User: I'm looking at an 86-residue minibinder made for the disulfide bond formation protein DsbA from Streptomyces, a member of a family that helps other proteins form disulfide bonds.
Target sequence: MEDHSDRPVLDYWCELQCSDCHRAQGDLDALRERYGERLEIRLRHFPLEKHKHAYAAAQAAEEAFAQGRGDAYAAAVLARSAELAERGEELLLEVARELGLDAGEFESALIDGRHLLIVDADQAEGKAIGVKGTPTYVVGGERLDGGKSQEGLRERIEKIVDGLLGESA
Starting binder: VAFSPEFRAIFRSLRDPRSRRRLEEILASGDFDRLRALFEFFLEDRGFDESRLREAMIRQGVAAARRVGLDPEAYRRRLEEVFRRR

A model of the two together, with the target as the first chain:
């Protein structure tokens, strides 16, 4: 059992219109199952300019995190990324309602910019560390590109995390 | 007297606890290359006014440094150097 606040953090830069990020959800679920609270998994926003609704979707995901359902929201939107490309905000609000979130707060959050700077800060940090596509992972100071299928990617993440936890001893 | 778009955006983000924590982590990180990259991103990609952005980032960075136990005056001087070189 980890007994202090220095647990490993896996940051993953993600974009909600991205099909590769949808595919990555299985690996993220496996990591959550294996490590539980011993590993913090943190979604970092990287809206790609080519995706018209990615910026709005990132702000919506932050509102879902504020309401305690961020990972479920992101997964649900990713599973419907083609609909997001066509419907934009309509889909974002529909998913919020399906998850039982406060739709009034959600609608306000998409308009009033309350999450704008954190989305921009995540994107700027991603650019600064060399993120060029999504998903991209950072753990233990190592950047791992997961945009297309990378054989052994989850296995490599697990090796780094195990080392940080001291479990290989 | 009226708040600029830069200050209004910061104010709204600071109302949200998750966004505030993330911004504070970034601003108090001590990773000054990344802080400069963030500053330049806002200037170039978001069109923020340089002097207003500098003031806001230094003010919020000093506040964040104080909360994590860094020396706020030493940190202010460092941020002033980081954001001066363009």
């Amino acid at each position: 059992m980890e007994d202090h606040s220095d647990r490993p953090v896996l940051d993953y830069w993600c974009e909600l219109q991205c099909s590769d990020c949808h595919r990555a959800q299985g690996d993220l679920d496996a990591l959550r199952e294996r490590y539980g609270e011993r590993l913090e998994i943190r979604l970092r926003h990287f809206p790609l300019e080519k995706h018209k609704h990615a910026y709005a979707a990132a702000q919506a995901a932050e509102e879902a995190f504020a309401q305690g359902r961020g990972d479920a929201y992101a997964a649900a939107v990713l599973a419907r990324s083609a609909e997001l490309a066509e419907r934009g905000e309509e889909l974002l609000l529909e998913v919020a309602r399906e998850l039982g979130l406060d739709a009034g707060e959600f609608e306000s959050a998409l308009i009033d910019g309350r999450h704008l700077l954190i989305v921009d800060a995540d994107q700027a940090e991603g650019k600064a560390i060399g993120v060029k596509g999504t998903p991209t992972y950072v753990v233990g100071g190592e950047r791992l590109d997961g945009g297309k299928s990378q054989e052994g990617l989850r296995e490599r993440i697990e090796k780094i995390v195990d080392g940080l936890l001291g479990e290989s001893a | 007297v009226a708040f600029s778009p830069e200050f209004r955006a910061i104010f709204r983000s600071l109302r949200d606890p998750r966004s505030r924590r993330r911004l504070e982590e970034i601003l108090a990180s001590g990773d000054f290359d990344r802080l400069r990259a963030l500053f330049e991103f806002f200037l170039e990609d978001r069109g923020f006014d340089e002097s207003r952005l500098r003031e806001a980032m230094i003010r919020q960075g000093v506040a964040a440094a104080r909360r994590v136990g860094l020396d706020p005056e030493a940190y202010r001087r460092r941020l002033e150097e980081v954001f001066r070189r363009r």
How does this design sit before anything is edited?

Reply: One caution first: everything here, structures and outcomes alike, is computed, and nothing has been measured. In the predicted complex, the binder's first three helices lie against the target's helical surface. On helix 1, Ala9, Ile10 and Ser13 touch target Leu117. On helix 2, Arg18 forms a salt bridge with target Glu62 and lies against target Phe65, while Arg22 pairs with target Asp122. Helix 3 supplies Leu38, Phe41 and Phe42, which cover target Leu117, Asp120, Ala121, Gln123, Ala124 and Lys127. Around them, Arg34 pairs with target Glu125, Asp45 with target Lys127, and Arg46 with target Asp120. So the target offers a greasy strip edged with charges.

User: Start with Phe42, on helix 3 against target Leu117 and Asp120. Would swapping the starting design for the Phe42→Tyr mutant improve the predicted hit?

Reply: Yes, the prediction is an improvement, and Tyr42 is carried forward. Phe42 only packs; Tyr42 still packs on target Asp120 and adds a hydrogen bond to it. A likely reason is that tyrosine keeps the aromatic ring while giving the acidic residue a polar partner. The pose shifts too, and there are losses: Ile10 leaves target Leu117, and Arg46 gives up its hydrogen bond to target Gln123.

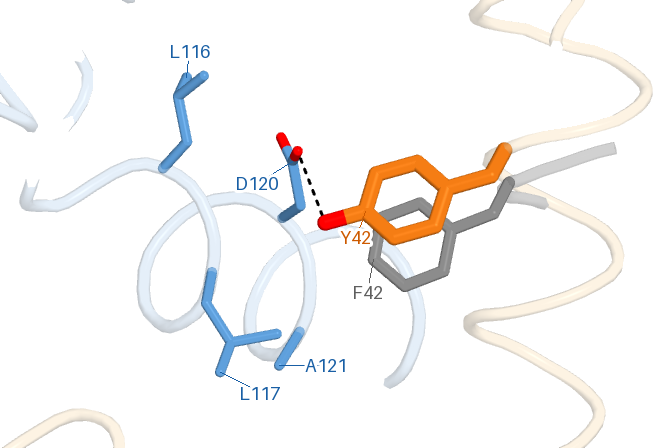
Close-up of Phe42→Tyr, old side chain gray, new one orange, and target residues Leu116, Leu117, Asp120 and Ala121 blue. Only one of the repeated predictions is pictured each time, with dashes for its possible hydrogen bonds; the text goes by what most predictions agree on, which may be fewer bonds.

User: Next is Phe48, in the loop after helix 3. What's the verdict on Phe48→Met?

Reply: Unfavourable: binding is predicted to weaken, so Phe48 stays. In the starting design this ring touched target Leu117, but in the current lead it has no lasting contact with the target, and neither does Met48. The contacts don't explain the drop. Methionine is also greasy but lacks the ring, so the aromatic shape may matter within the binder itself.

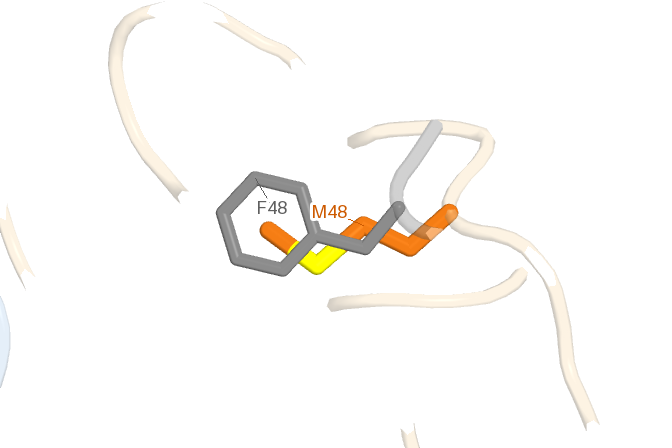
Close-up of Phe48→Met, with no target residue near enough to be drawn.

User: Now three edits on helix 3 at once: Leu38→Gln/Tyr42→His/Asp45→Ser. Would you call the result a stronger or weaker binder?

Reply: Much weaker, by prediction; the edits are dropped. In the current lead, Leu38 packs on target Asp120, Ala121 and Ala124, Tyr42 hydrogen-bonds to target Asp120, and Asp45 holds target Lys127 through a salt bridge. The triple mutant can't be placed on the target with any confidence, so it has no new contacts to read. Plausibly, losing a greasy residue and a negative charge together is too much, but the trio can't say which edit does the damage.

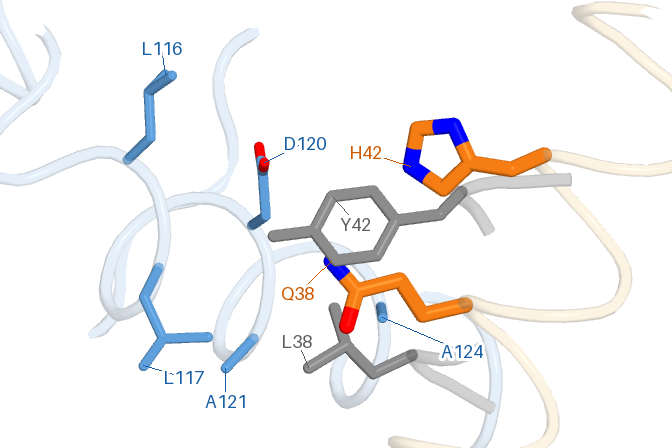
Close-up of Leu38→Gln/Tyr42→His, the mutant laid onto the earlier design's pose, with target residues Leu116, Leu117, Asp120, Ala121 and Ala124.

User: Phe41 is the broad ring beside Tyr42. Should Phe41→Val be avoided?

Reply: Yes, predicted binding drops, and Phe41 remains. The phenylalanine spreads over target Asp120, Gln123, Ala124 and Lys127, whereas Val41 reaches only Asp120 and Ala124. Valine is greasy but small, so lost coverage is the probable cause. Nearby, Tyr42 loses its hydrogen bond to target Asp120 and Asp45 its salt bridge with target Lys127.

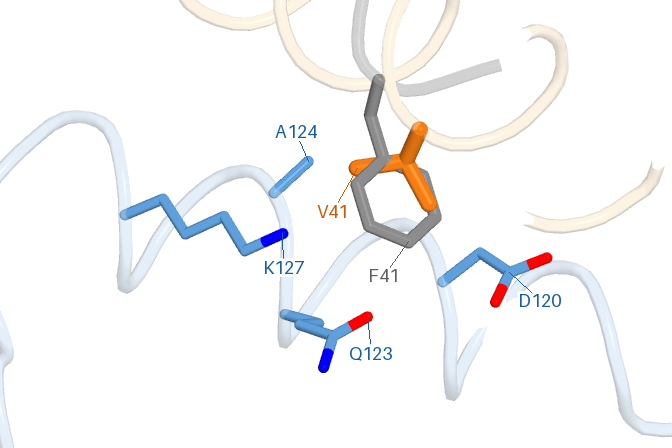
Close-up of Phe41→Val, with target residues Asp120, Gln123, Ala124 and Lys127.

User: What about Phe41→Arg/Tyr42→Leu/Leu70→Ala, where the last edit is in a loop away from the target? Is that mutant a stronger or weaker binder than the current lead?

Reply: Weaker, according to the model, so none of the three is kept. The binder settles into a different pose, in which neither Arg41 nor Leu42 holds a steady contact with the target. Residue 70 touches nothing on the target before or after. Arginine puts a charge where a greasy ring had been, which probably suits this strip poorly, though the shares of the three edits can't be separated.

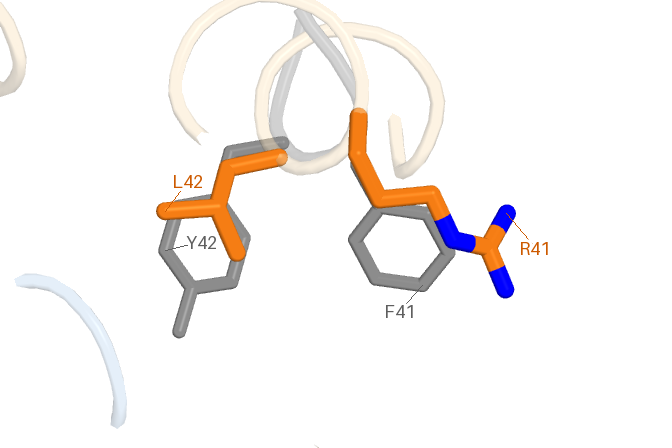
Close-up of Phe41→Arg/Tyr42→Leu, the old binder laid onto the new pose, with no target residue near enough to be drawn.

User: Let's move to helix 5, where Leu79 sits clear of the target. Would swapping the current lead for the Leu79→Ile mutant improve the predicted hit?

Reply: Yes, it is a predicted improvement, and Ile79 joins Tyr42 in the lead. Residue 79 doesn't meet the target in either form, so any effect has to be indirect. Elsewhere the contacts are mixed: Ser19 gains a hydrogen bond to the backbone of target Ile118, while Leu38 and Tyr42 each give up a contact with target Asp120. That balance doesn't account for the gain.

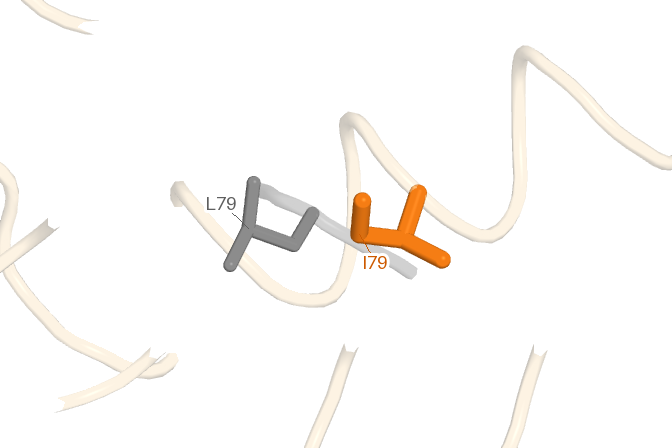
Close-up of Leu79→Ile, with no target residue near enough to be drawn.

User: With Ile79 in place, what's the verdict on Phe48→Met this time?

Reply: Unfavourable again, with weaker predicted binding; Phe48 is retained. Neither side chain has a steady partner on the target. Tyr42 even regains its hydrogen bond to target Asp120, so the visible contacts still don't explain the loss. A role for the ring inside the binder remains possible, but it is only an inference.

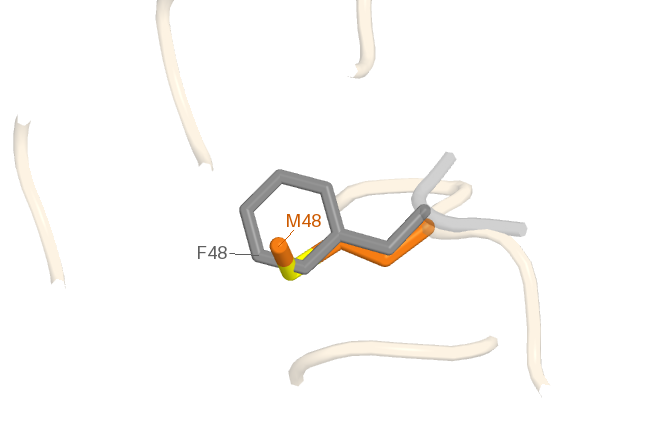
Close-up of Phe48→Met in the lead carrying Ile79, with no target residue near enough to be drawn.

User: Here are three edits at positions that don't touch the target: Arg8→Leu on helix 1, Ala28→Thr on helix 2 and Met57→Phe on helix 4. Does the combination make a stronger or weaker binder?

Reply: Much weaker, the prediction says, and all three are discarded. The new side chains don't reach the target either, but contacts on helix 2 change: Glu25 loses its salt bridge with target Arg42, and Ser19 its hydrogen bond to the backbone of target Ile118. Leu23 and Leu38 pick up packing, evidently without making up for it. Perhaps the changes in size disturb the binder's own packing, but which edit matters is unknown.

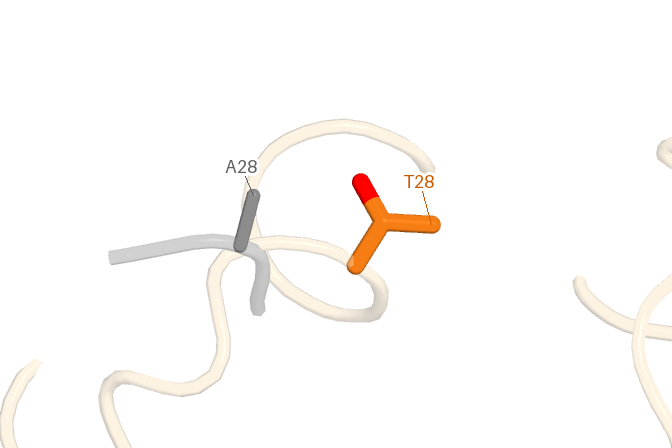
Close-up of Ala28→Thr, with no target residue near enough to be drawn.

User: Consider Glu25→Asp/Tyr42→Ser/Arg46→Glu. In the current lead, Glu25 pairs with target Arg42, Tyr42 packs on target Asp120, and Arg46 contacts target Tyr55 and Asp120. Should this set be avoided?

Reply: Yes, binding is expected to drop sharply, and the lead is unchanged. The model finds no placement it can trust, so there are no new contacts to compare. Glu46 would put a negative charge where Arg46 had paired with the negative target Asp120, a likely source of repulsion. Still, Tyr42 loses its ring in the same mutant and Glu25 is shortened, so the blame can't be assigned.

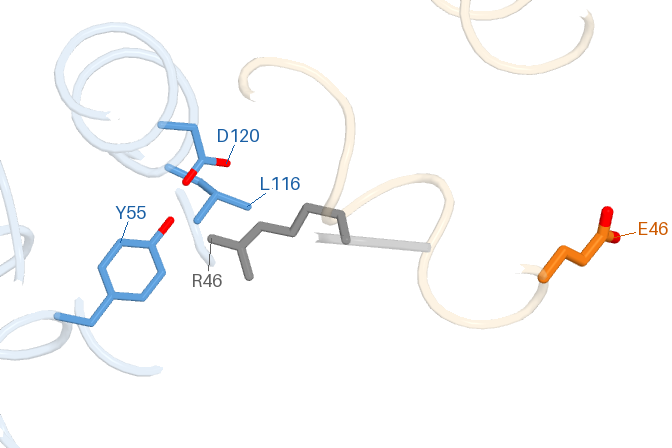
Close-up of Arg46→Glu, the mutant laid onto the earlier design's pose, with target residues Tyr55, Leu116 and Asp120.

User: Back to Leu38, which packs on target Ala121. Is the Leu38→His mutant a stronger or weaker binder than the current lead?

Reply: Far weaker, on the model's account; Leu38 stays. His38 still lies against target Ala121, so the contact survives in name. The probable trouble is polarity, since histidine is a poorer match than leucine for a greasy alanine. Ser19 also loses its hydrogen bond to the backbone of target Ile118.

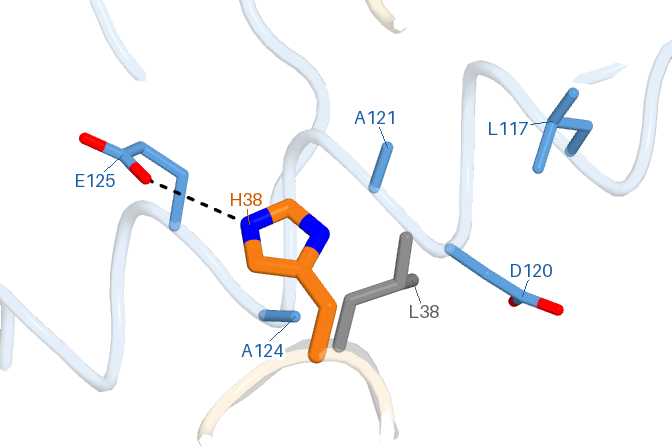
Close-up of Leu38→His, with target residues Leu117, Asp120, Ala121, Ala124 and Glu125.

User: Arg18, on helix 2, pairs with target Glu62 and lies along target Phe65 and Ile118. Would swapping the current lead for the Arg18→Tyr mutant improve the predicted hit?

Reply: No, it's a large predicted setback, and Arg18 is kept. Tyr18 is well occupied: it hydrogen-bonds to target Glu62 and packs on target Phe65, Ala66 and Ile118. What it lacks is the positive charge, so losing the salt bridge with Glu62 is the likeliest cost. More packing, in this case, doesn't make up for it.

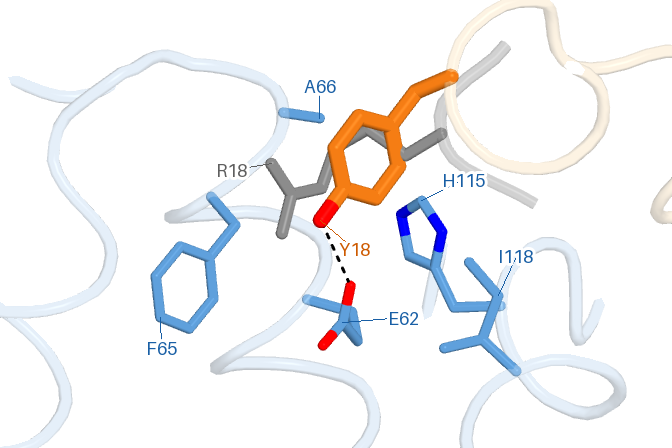
Close-up of Arg18→Tyr, the old binder laid onto the new pose, with target residues Glu62, Phe65, Ala66, His115 and Ile118.

User: What's the verdict on Arg46→Ile, made alone?

Reply: Strongly unfavourable: predicted binding falls a long way, and Arg46 remains. The arginine makes a salt bridge with target Asp120 and a hydrogen bond to target Tyr55; Ile46 makes no steady contact at all. An uncharged, greasy side chain can't pair with the acid, which probably explains much of the loss. Tyr42 regains its hydrogen bond to Asp120, but that isn't enough.

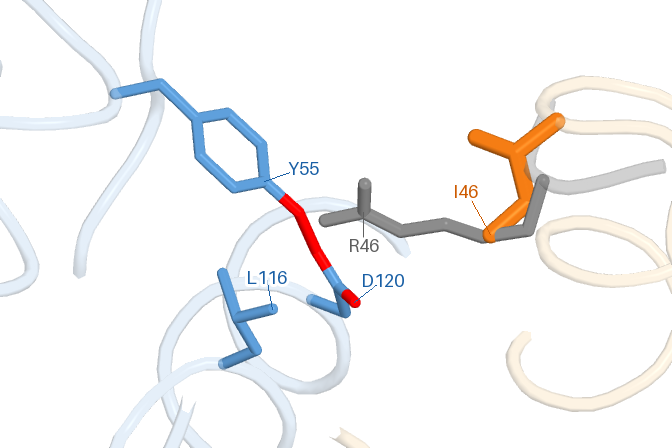
Close-up of Arg46→Ile, with target residues Tyr55, Leu116 and Asp120.

User: Arg18→Lys keeps the positive charge at position 18. Would you call the result a stronger or weaker binder?

Reply: Weaker in the prediction, so Arg18 stays put. Lys18 leaves target Glu62 and pairs with target Glu105 instead, ending up near the like-charged target Arg114. It also gives up the packing on target Phe65 and Ile118. Charge alone seems not to be enough here; arginine's larger head group may be what lets it pair and pack at once.

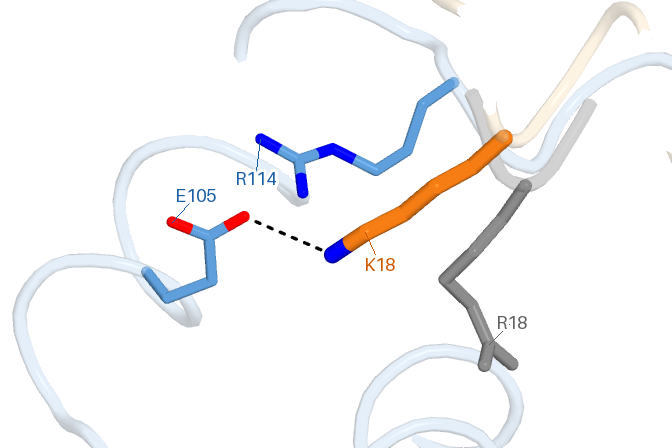
Close-up of Arg18→Lys, the old binder laid onto the new pose, with target residues Glu105 and Arg114.

User: Next door is Ser19, which touches target Leu117 and hydrogen-bonds to the backbone of target Ile118. Should Ser19→Gln be avoided?

Reply: Yes, the model expects a steep drop, and the serine is retained. Gln19 does find a hydrogen bond, to the backbone of target Arg114, and packs on that residue. But neighbouring Arg18 loses its salt bridge with target Glu62 and comes close to Arg114, a like charge. The longer side chain probably takes more room than this spot allows.

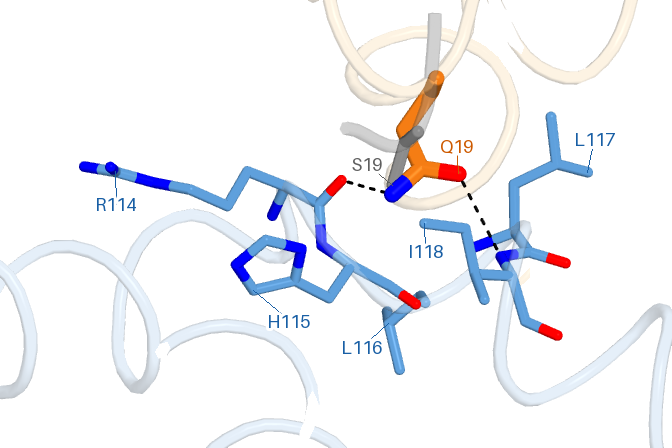
Close-up of Ser19→Gln, the old binder laid onto the new pose, with target residues Arg114, His115, Leu116, Leu117 and Ile118.

User: Phe41 once more, this time cut down to Ala. Is the Phe41→Ala mutant a stronger or weaker binder than the current lead?

Reply: Much weaker, by prediction, and Phe41 holds its place. The ring covers target Asp120, Gln123 and Ala124; Ala41 only grazes Asp120. Loss of greasy bulk is the natural inference, in line with the valine result. Asp45 also loses its salt bridge with target Lys127.

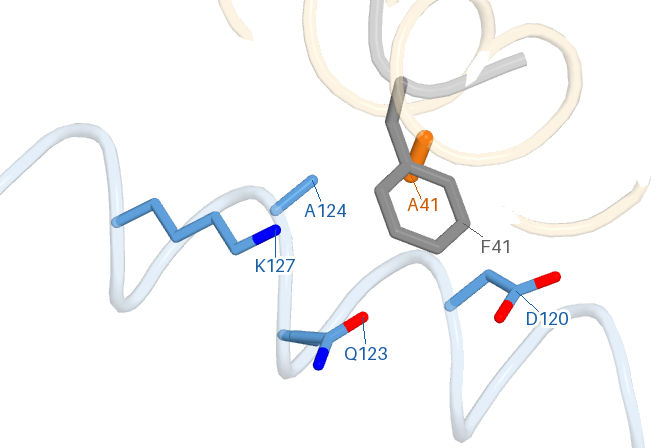
Close-up of Phe41→Ala, with target residues Asp120, Gln123, Ala124 and Lys127.

User: Now Ile10→Val/Gln60→Glu/Arg85→Ala, on helices 1, 4 and 5. None of the three residues touches the target in the current lead. Would swapping to this mutant improve the predicted hit?

Reply: Yes, a predicted improvement, and all three edits enter the lead. Val10 now packs on target Leu116, a sensible match of greasy with greasy, while residues 60 and 85 stay clear of the target. Arg18 adds a hydrogen bond to the backbone of target Glu62 and packing on target Ala66. Against that, Arg12 and Ser13 each lose a hydrogen bond to the target's backbone. The three edits came together, so none can claim the gain.

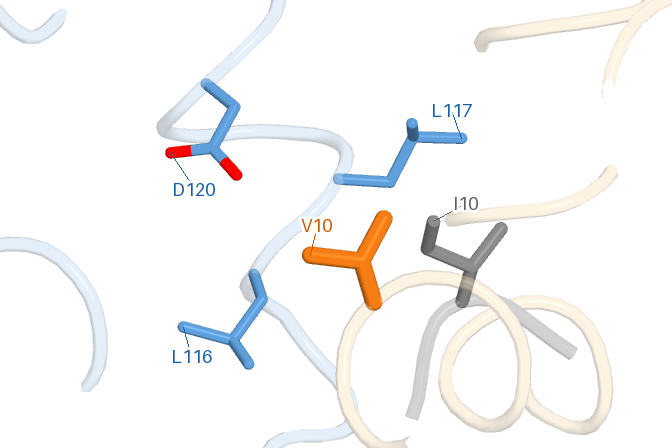
Close-up of Ile10→Val, with target residues Leu116, Leu117 and Asp120.

User: What's the verdict on Asp45→Glu/Leu53→Ala/Ile58→Leu? Asp45 pairs with target Lys127, and the other two sit on helix 4, away from the target.

Reply: Unfavourable, with far weaker predicted binding; the lead keeps its own residues. Glu45 preserves the charge and the salt bridge with target Lys127 but loses the packing against it. On helix 1, Leu14 comes off target Leu117, although Ser13 gains hydrogen bonds to the target's backbone. Trimming Leu53 to alanine may loosen the binder's core, but the mutant doesn't isolate any one cause.

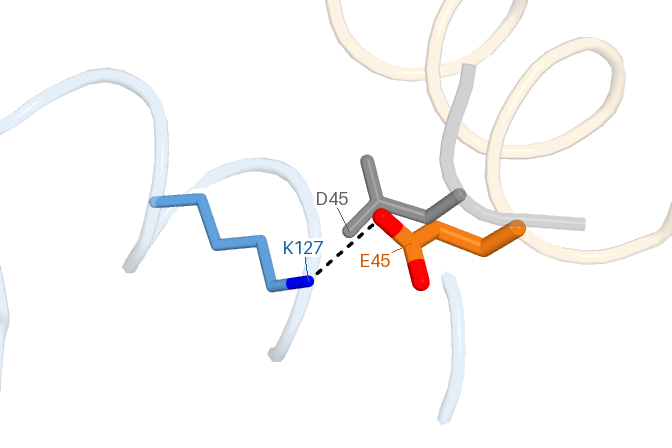
Close-up of Asp45→Glu, with target residue Lys127.

User: And Glu24→Ala, on helix 2 but facing no target residue? Would that be a stronger or weaker binder?

Reply: Weaker, as modelled, so Glu24 stays. Neither version touches the target. Ser19 gains packing on target Leu117, and Arg34 loses its packing on target Glu125. Those small exchanges don't clearly explain the result; removing a charge may affect the binder itself.

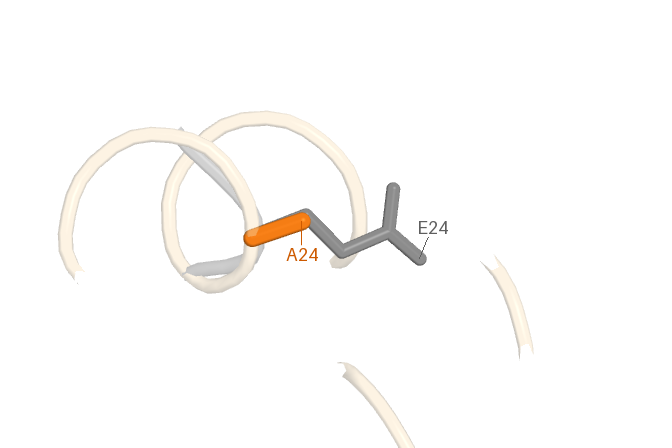
Close-up of Glu24→Ala, with no target residue near enough to be drawn.

User: Which design stands as the best overall?

Reply: The one carrying Phe42→Tyr, Leu79→Ile and Ile10→Val/Gln60→Glu/Arg85→Ala. It is predicted to bind far better than the starting design, with a confidently modelled interface.
Final binder: VAFSPEFRAVFRSLRDPRSRRRLEEILASGDFDRLRALFEFYLEDRGFDESRLREAMIREGVAAARRVGLDPEAYRRRIEEVFRAR

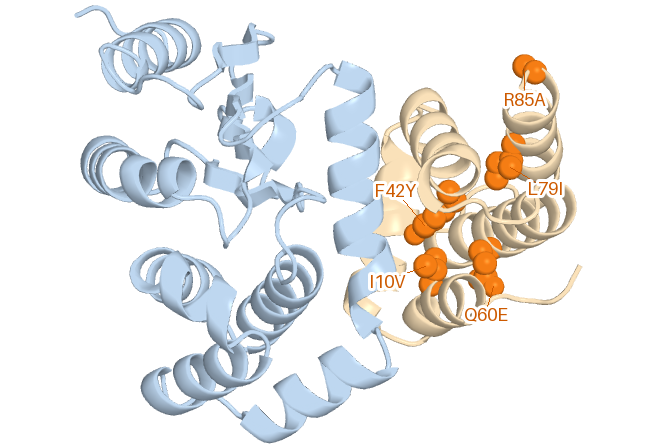
The whole final complex, target pale blue and binder pale orange, with the side chains that differ from the start as orange spheres.

User: So what does this target want from a binder?

Reply: The predictions favor a greasy centre with well-placed charges around it. On helix 3, position 41 wants a large aromatic: Phe41 covers target Asp120, Gln123, Ala124 and Lys127, and both valine and alanine fall short. Position 38 wants a greasy side chain such as leucine against target Ala121, and histidine does badly there. At 42, tyrosine beats phenylalanine beside target Asp120; leucine, histidine and serine were tried only in combinations.

Among the charges, position 46 needs arginine for target Asp120, since isoleucine fails alone, and glutamate fails within a group. Position 18 also wants arginine, for target Glu62 and the greasy patch beside it; neither lysine nor tyrosine replaces it. Asp45 suits target Lys127, though its replacements were never tested alone. Arg34 and Arg22 pair with target Glu125 and Asp122, but neither was varied. Position 19 favors small, polar serine over glutamine.

Away from the contacts, caution is still favored: Phe48→Met and Glu24→Ala both lower predicted binding, while Leu79→Ile raises it. Val10 may help against target Leu116, but it arrived with two other edits. Above all, avoid shrinking the ring at 41 or removing the positive charges that face the target's acids.